The starting design is a helical minibinder of 91 residues, and its target is a DUF3558 domain-containing protein from Streptomyces.

Target sequence: MAAGVSVFMAVTTGCGLIGPDEEKTPAKASPSPLLPFTKETVADEIAAYTFAAGLPDGDTSAAGMPEGAWRECVTPWHGTVPADRAAEGFEGTVKRLRQHDWEIVSRHAEGDVSFRTFAKRGWKLYARHQALGDTQAVAFTGVEDGCELPEGLKDEVLDPA

Starting design: NKTKLEIFVEEVKAEMAEIIEEIKNSKKSREERIEAAEKALHFLKYKILLLFPRYHKLRKEVSKEEFLQYFKELLDIQEQAEDLLESIENE

In silico complex, binder last:
């Protein structure tokens, strides 16, 4: 049978060629992605990249912000940084975000403030650098797409026009 | 007379002063006072985050020098709250 090679592949075929996939393949039984991309994943990436860029630990708590279900779809990170470290730390974090599949979807500068918005796998990340004074402000806030934010948070804090 | 930025800053300072005084006079446990101080710091750090976009909207009415003074005043309160937290932690 000319399918002898195919029969050899049929060792893998028949049902069996699907075999390598089968031994690797819990995914055939489940629609879930290989690794979930969750709020905790986004928070962990922000923490890792800010740390690697030499920024101090940021405030990751939503406790000072308005209460609401939106806290389940937002991961804050913000802090104040000495002026001699802020720009390098901010840009180093931005570089690492880009290296890890965060794509810039907008950038904007107004006066002493730089804004960048990133997107990855159903999340936005709002990056801000306030370059005024000897102590400067830096923020990296993750927001899941479809999150219903408190009034004013996006337009006044995260990505003001 | 007062700008919206000045009103915002005065309200934050007043609330922080009340919270700090309440923690200092509290008869609650050390751990409860630590938690209260940490919560106060989260509140203040969020309000500091709000300061910059509000200044931007009002920059024709508020000078850079006034803004930096407001920012310094809030940072001084943050230092007070951080010192309070550290003091409680070292009891």
């Amino acid at each position: 049978m000319a399918a002898g090679v195919s029969v050899f592949m049929a060792v893998t075929t028949g049902c069996g060629l699907i075999g390598p996939d089968e031994e690797k393949t819990p995914a055939k039984a489940s629609p879930s992605p290989l690794l979930p991309f969750t709020k905790e994943t986004v928070a962990d990436e922000i923490a890792a990249y800010t740390f690697a860029a030499g920024l101090p630990d940021g405030d990751t708590s939503a406790a000072g912000m308005p209460e609401g279900a939106w806290r389940e779809c937002v991961t804050p990170w913000h802090g104040t940084v000495p002026a001699d470290r802020a720009a390098e730390g901010f840009e180093g974090t931005v570089k690492r975000l880009r290296q890890h599949d965060w794509e810039i979807v907008s950038r904007h500068a107004e006066g002493d403030v730089s804004f960048r918005t990133f997107a990855k796998r159903g999340w936005k990340l709002y990056a801000r650098h306030q370059a005024l004074g000897d102590t400067q402000a830096v923020a990296f806030t993750g927001v899941e797409d479809g999150c219903e934010l408190p009034e004013g948070l996006k337009d006044e804090v995260l990505d003001p026009a | 007379n007062k700008t919206k930025l000045e009103i915002f800053v005065e309200e934050v300072k007043a609330e922080m002063a009340e919270i700090i005084e309440e923690i200092k006079n509290s008869k609650k446990s050390r751990e409860e006072r630590i938690e209260a101080a940490e919560k106060a710091l989260h509140f203040l750090k969020y309000k500091i985050l709000l300061l910059f976009p509000r200044y931007h909207k009002l920059r024709k009415e508020v000078s850079k020098e006034e803004f930096l003074q407001y920012f310094k005043e809030l940072l001084d309160i943050q230092e007070q709250a951080e010192d309070l937290l550290e003091s409680i932690e070292n009891e």

The binder's second helix supplies most of the interface. Its H42, K45 and Y46 lie along the target loop spanning D59 to P66, while its L49 and F52 rest on the target's strands. Binder P53 meets a short target helix at E156 and V157, and binder R59 pairs with target E110. From helix 3, F67 leans on target L132, and F71 on target T80 and T135.

All structures and outcomes here are computed from modelled interfaces, not measured. Each candidate makes one replacement in the incumbent, the best design so far.

## Candidate 1: F43Q

Problem: What happens when F43Q puts a polar amide in place of a ring on helix 2?

Solution: The ranking holds about level, and the start remains the incumbent. F43 only grazes target G64. Q43 sits more closely against it, but binder L50 loses its contact with target V157, so the two changes may offset each other.

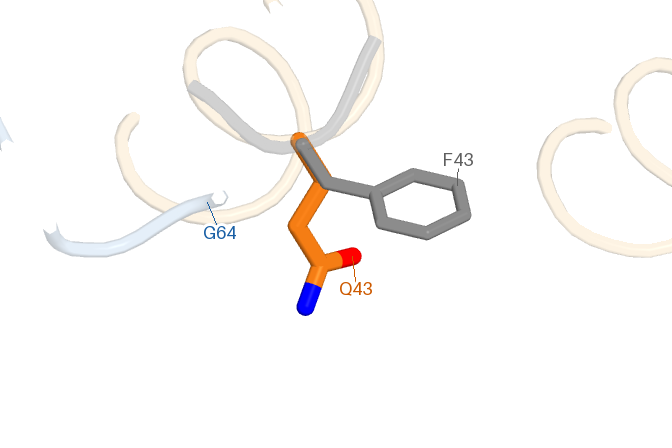
F43Q beside target G64, with the old side chain in gray, the new one in orange and the target in blue. Here and below, any dashes link polar atoms that lie close in one sampled model; the text counts only contacts that most of the models share.

## Candidate 2: Y46W

Problem: How does Y46W, a larger aromatic on helix 2, fare?

Solution: It is predicted to boost binding and becomes the incumbent. Y46 lies against target G64, M65 and P66. W46 gives up P66 but reaches target L153 and V157, suggesting that its broad ring bridges the loop and the nonpolar side of the target helix.

Elsewhere, binder R54 gains a salt bridge to target E156, and binder F52 and K57 gain hydrogen bonds to target Q130 and D155, respectively. Binder L50 eases away from target V157.

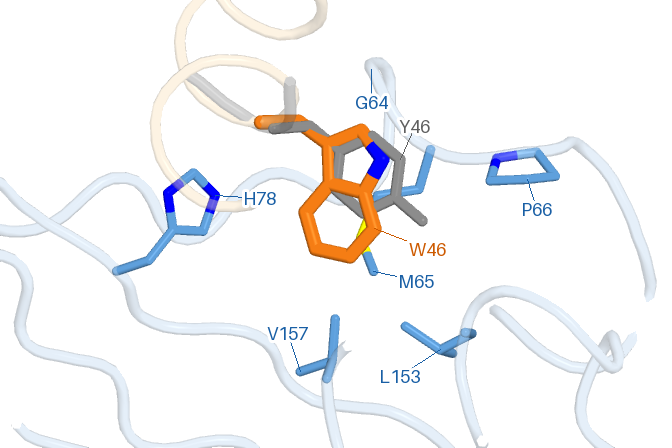
Y46W with target G64, M65, P66, H78, L153 and V157.

## Candidate 3: R59Y

Problem: What does R59Y do by trading a charge on helix 2 for a ring?

Solution: This candidate ranks far lower. R59 forms a salt bridge with target E110, whereas the uncharged Y59 finds no lasting partner. Contacts with target G64, Q130 and L132 also drop out elsewhere, so the disruption seems to spread beyond the charge pair.

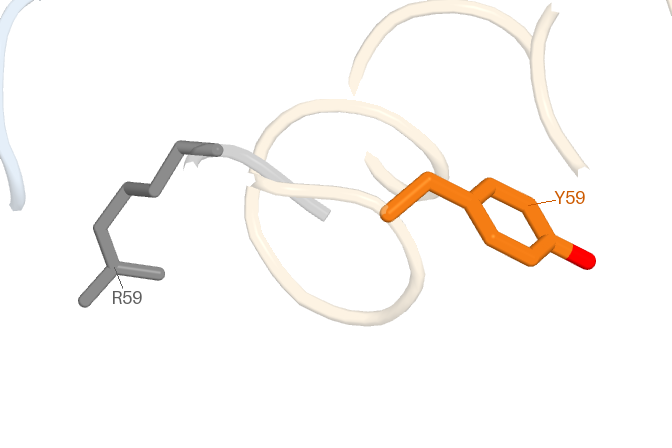
R59Y, with the old binder laid onto the new pose.

## Candidate 4: F43L

Problem: How does F43L, a smaller nonpolar side chain on helix 2, compare?

Solution: It ranks higher, and L43 joins W46 in the incumbent. Leucine settles against target G64, which phenylalanine only brushed. Glycine leaves the loop backbone exposed, and a compact hydrophobic group may cover it well. Contact alone seems insufficient, since glutamine also reached G64, albeit before W46 was present.

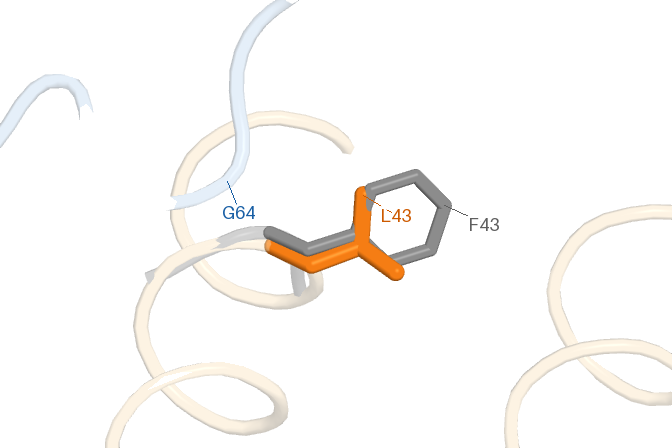
F43L next to target G64.

## Candidate 5: F67L

Problem: What comes of the same exchange on helix 3, F67L?

Solution: Predicted binding diminishes sharply. F67 rests on L132 in a target loop, and with leucine the binder cannot be placed reliably. The ring's wider hydrophobic face may help seat helix 3, though there are no trustworthy new contacts to confirm this.

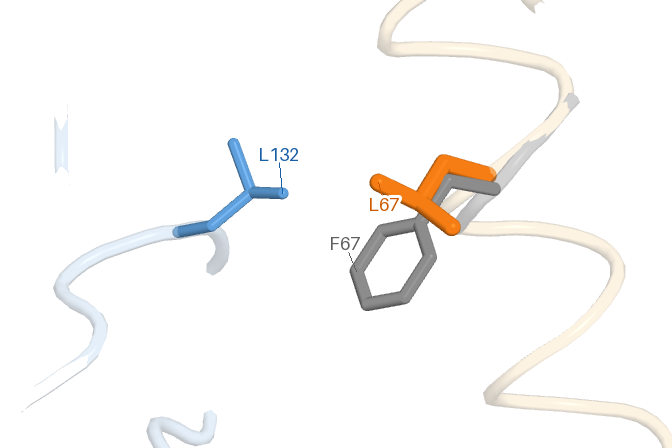
F67L near target L132, with the variant laid onto the earlier design's pose.

## Candidate 6: H42L

Problem: Where does H42L, which removes a polar ring from helix 2, rank?

Solution: It lands far below the incumbent. H42 hydrogen-bonds to target D59 and lies against target S61 and A63. Leucine cannot make that bond and only skims all three, so this end of the loop probably favors a polar partner. Binder L50 and P53 gain contact with target V157, but binder W46 loses it, and binder F71 leaves target T80.

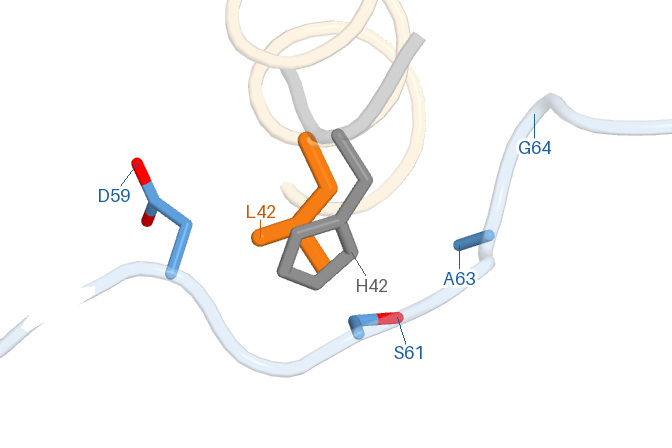
H42L with target D59, S61, A63 and G64.

## Candidate 7: K39I

Problem: What is the effect of K39I, a branched nonpolar residue earlier in helix 2?

Solution: It is predicted to diminish binding greatly. K39 only brushes target A63, I39 makes no lasting contact, and binder H56 even gains a hydrogen bond to target E110. These contacts do not explain the drop.

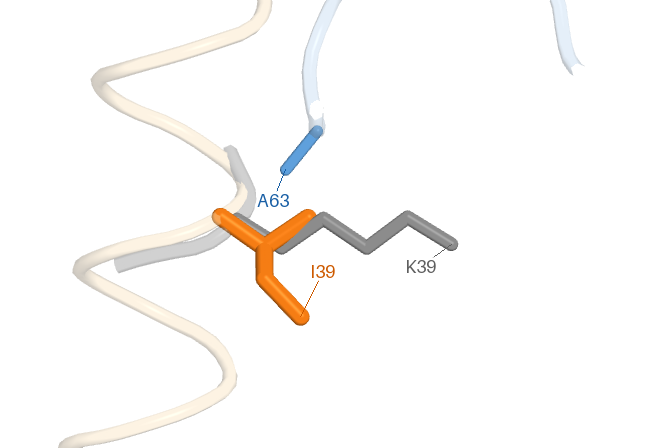
K39I near target A63.

## Candidate 8: F71G

Problem: What follows when F71G removes a side chain from helix 3?

Solution: The ranking falls steeply. F71 covers target T80 and T135, and the glycine variant has no dependable bound arrangement. Likely causes are the lost packing surface and glycine's tendency to loosen helices.

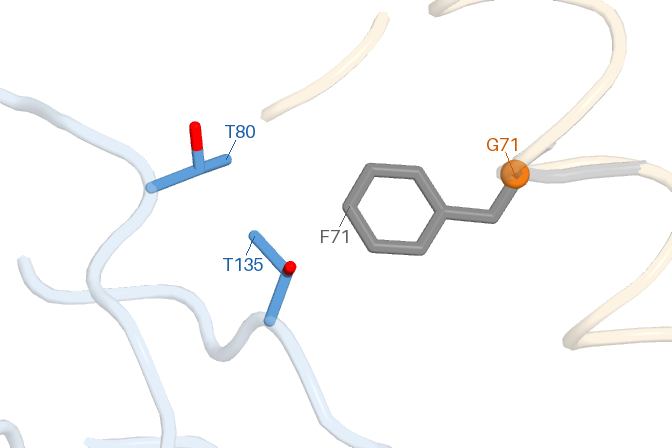
F71G by target T80 and T135, with the variant laid onto the earlier design's pose.

## Candidate 9: L49N

Problem: How does helix 2 take L49N, a polar residue of similar size?

Solution: The candidate ranks much lower. Both residues touch H78 on a target strand, and N49 adds a hydrogen bond to target R128. Meanwhile, binder W46 shifts from target V157 to target A62, P76 and H78. The new bond may not repay the cost of burying an amide and displacing the tryptophan.

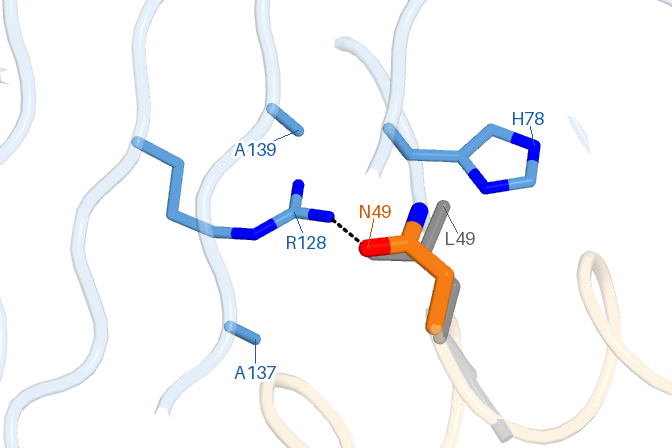
L49N among target H78, R128, A137 and A139.

## Candidate 10: R59H

Problem: What does R59H, a shorter polar residue on helix 2, change?

Solution: It is predicted to diminish binding. The salt bridge to target E110 disappears, and H59 holds no steady contact. Histidine is mostly uncharged at neutral pH, so this result, like the tyrosine one, suggests a need for positive charge with enough reach.

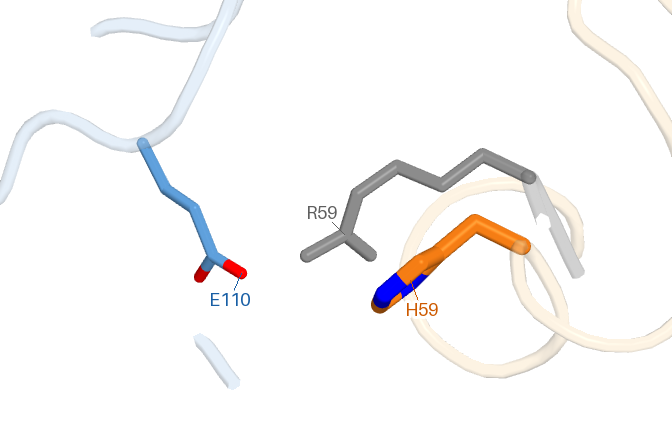
R59H with target E110.

## Candidate 11: L50K

Problem: How does the design respond when L50K adds a charge to helix 2?

Solution: It ranks far lower. L50 only lightly touches target E156 and V157, yet the lysine variant yields no reliable placement. A charge beside the hydrophobic patch may be costly, or may disturb the binder's own packing, but the contacts leave this open.

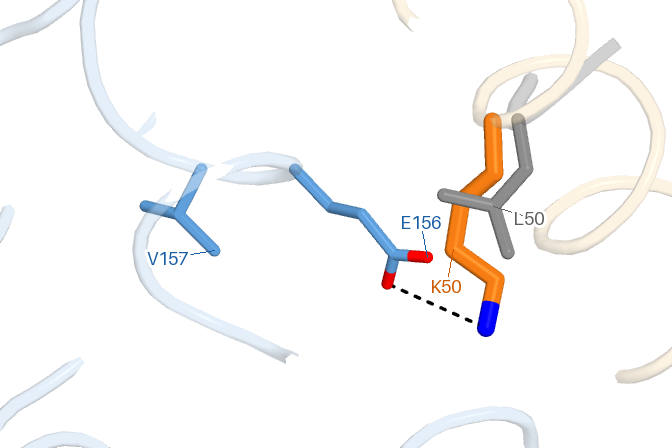
L50K near target E156 and V157.

## Candidate 12: P53I

Problem: What happens when P53I takes the proline out of helix 2?

Solution: Predicted binding gets a boost, and the incumbent now carries L43, W46 and I53. P53 touched target E156, while I53 also reaches target R128 and V157. Isoleucine plausibly fills the space between strand and helix, and it restores a backbone NH that may steady the binder. Binder H42, L49 and K57 also add contacts with target D59, A139 and E156, respectively.

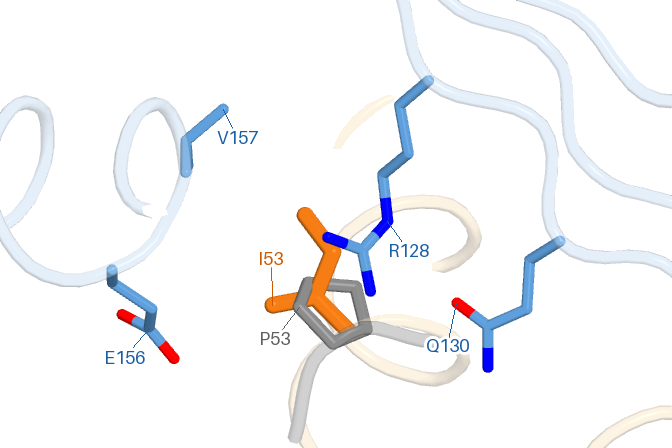
P53I among target R128, Q130, E156 and V157.

## Candidate 13: H56Q

Problem: How does H56Q, one polar residue for another on helix 2, compare?

Solution: It roughly ties, so H56 stays. Histidine lies against target E110 and V113. Glutamine keeps the V113 contact and hydrogen-bonds to the E110 backbone, while binder K57 loses its bond to the backbone of target E156. This looks like an even trade.

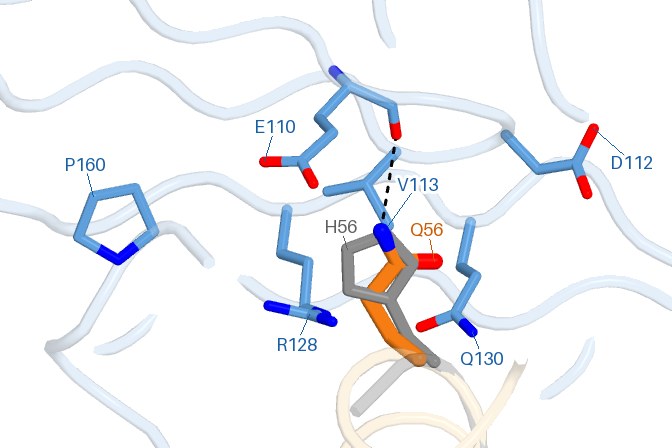
H56Q with target E110, D112, V113, R128, Q130 and P160.

## Candidate 14: F71Y

Problem: What does F71Y do by adding a hydroxyl on helix 3?

Solution: Predicted binding is essentially unchanged, and F71 remains. Tyrosine still rests on target T80 but swaps packing against target T135 for hydrogen bonds to its backbone and side chain. Taken with the glycine result, this suggests that the ring matters more than the added bonds.

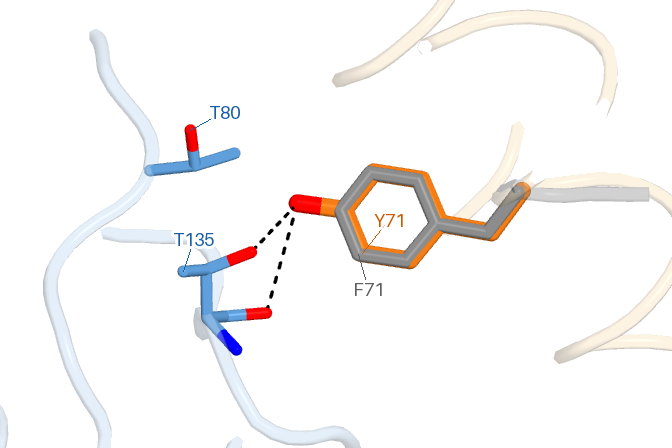
F71Y against target T80 and T135.

## Candidate 15: K57H

Problem: Where does K57H, late in helix 2, leave the design?

Solution: It ranks about the same and is not carried forward. K57 hydrogen-bonds to the backbone of target D155 and E156 and touches target A161. H57 merely grazes the last two. The lysine's bonds may be worth little because water competes for the same groups.

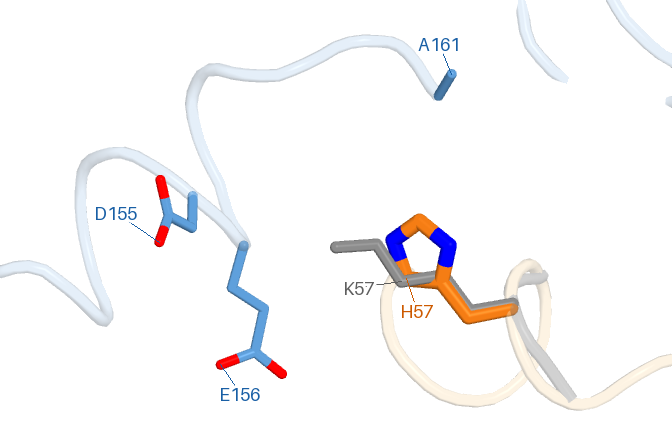
K57H near target D155, E156 and A161.

## Candidate 16: L68K

Problem: What results when L68K puts a charge on helix 3?

Solution: The ranking hardly moves, and the incumbent stands. L68 just brushes target G133, and K68 has no consistent contact. The position appears peripheral, probably leaving lysine free to face water.

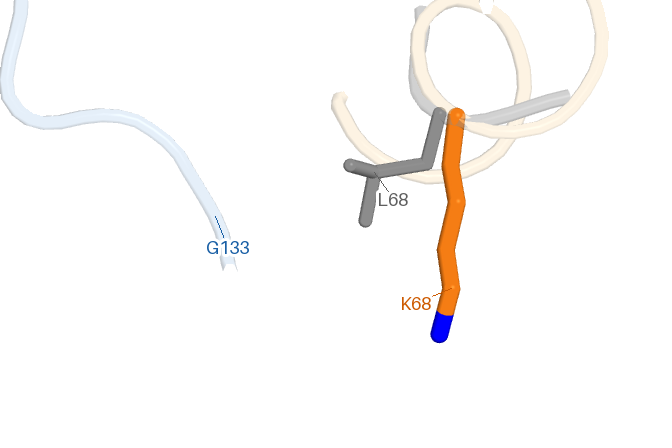
L68K beside target G133.

## Candidate 17: Y55F

Problem: What is the effect of Y55F, which removes a hydroxyl from helix 2?

Solution: Predicted binding holds steady, so Y55 is retained. Either ring lies against target L132, which suggests that the hydroxyl contributes little to this nonpolar contact.

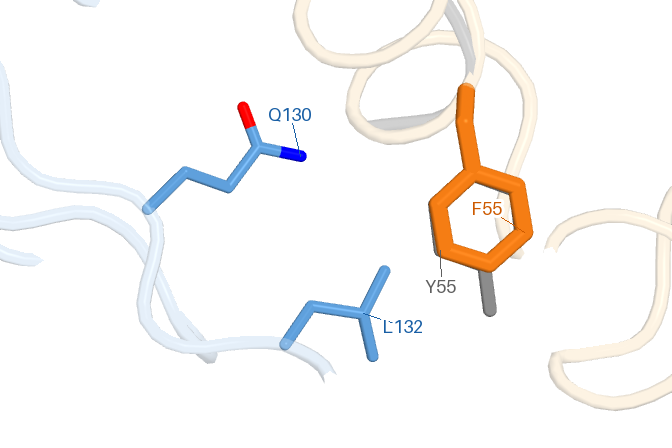
Y55F with target Q130 and L132.

## Candidate 18: K57R

Problem: How does K57R, a larger positive group on helix 2, fare?

Solution: It draws about level with the incumbent, which keeps K57. Arginine preserves the bonds to the backbone of target D155 and E156 and adds others at target D159 and A161. As with histidine, changing the bonds here seems to matter little.

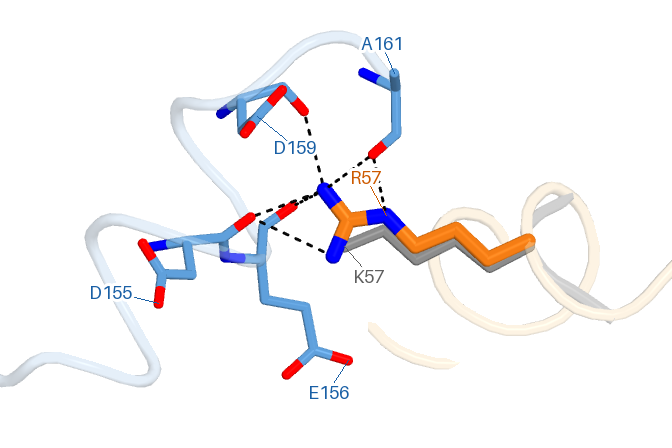
K57R with target D155, E156, D159 and A161.

## The final design

The best design overall is candidate 12, which combines F43L, Y46W and P53I. It ranks far higher than the start, and its interface is predicted with confidence.

Final sequence: NKTKLEIFVEEVKAEMAEIIEEIKNSKKSREERIEAAEKALHLLKWKILLLFIRYHKLRKEVSKEEFLQYFKELLDIQEQAEDLLESIENE

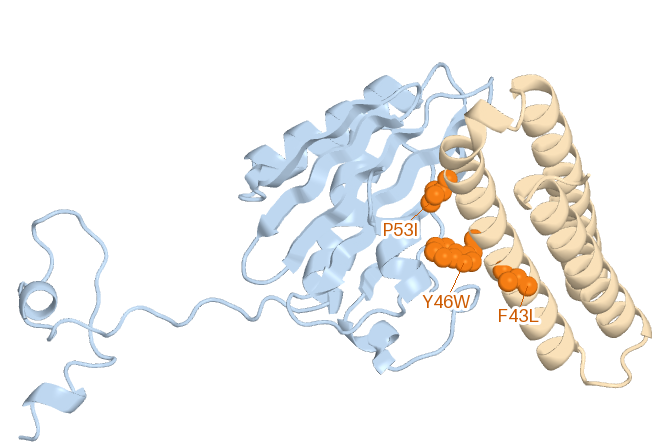
The final complex, with the target in pale blue, the binder in pale orange and the side chains that differ from the start as orange spheres.

## What this target wants

The predictions favor a hydrophobic face on binder helix 2. That means leucine at 43 against target G64, tryptophan at 46 spanning the target's loop and helix, leucine at 49 over target H78, and isoleucine at 53 reaching target R128 and V157. On helix 3, they favor phenylalanine at 67 against target L132, and either phenylalanine or tyrosine at 71 by target T80 and T135.

Two polar pairings flank that face: binder H42 with target D59, and binder R59 with target E110. Binder positions 55, 56, 57 and 68 tolerate the replacements tried, and extra hydrogen bonds alone bring no clear predicted gain.

The changes to avoid in the binder, by these predictions, are breaking either polar pairing, removing the rings at 67 or 71, and putting polar or charged groups at 49 or 50. Isoleucine at 39 is also disfavored, for reasons the contacts do not reveal.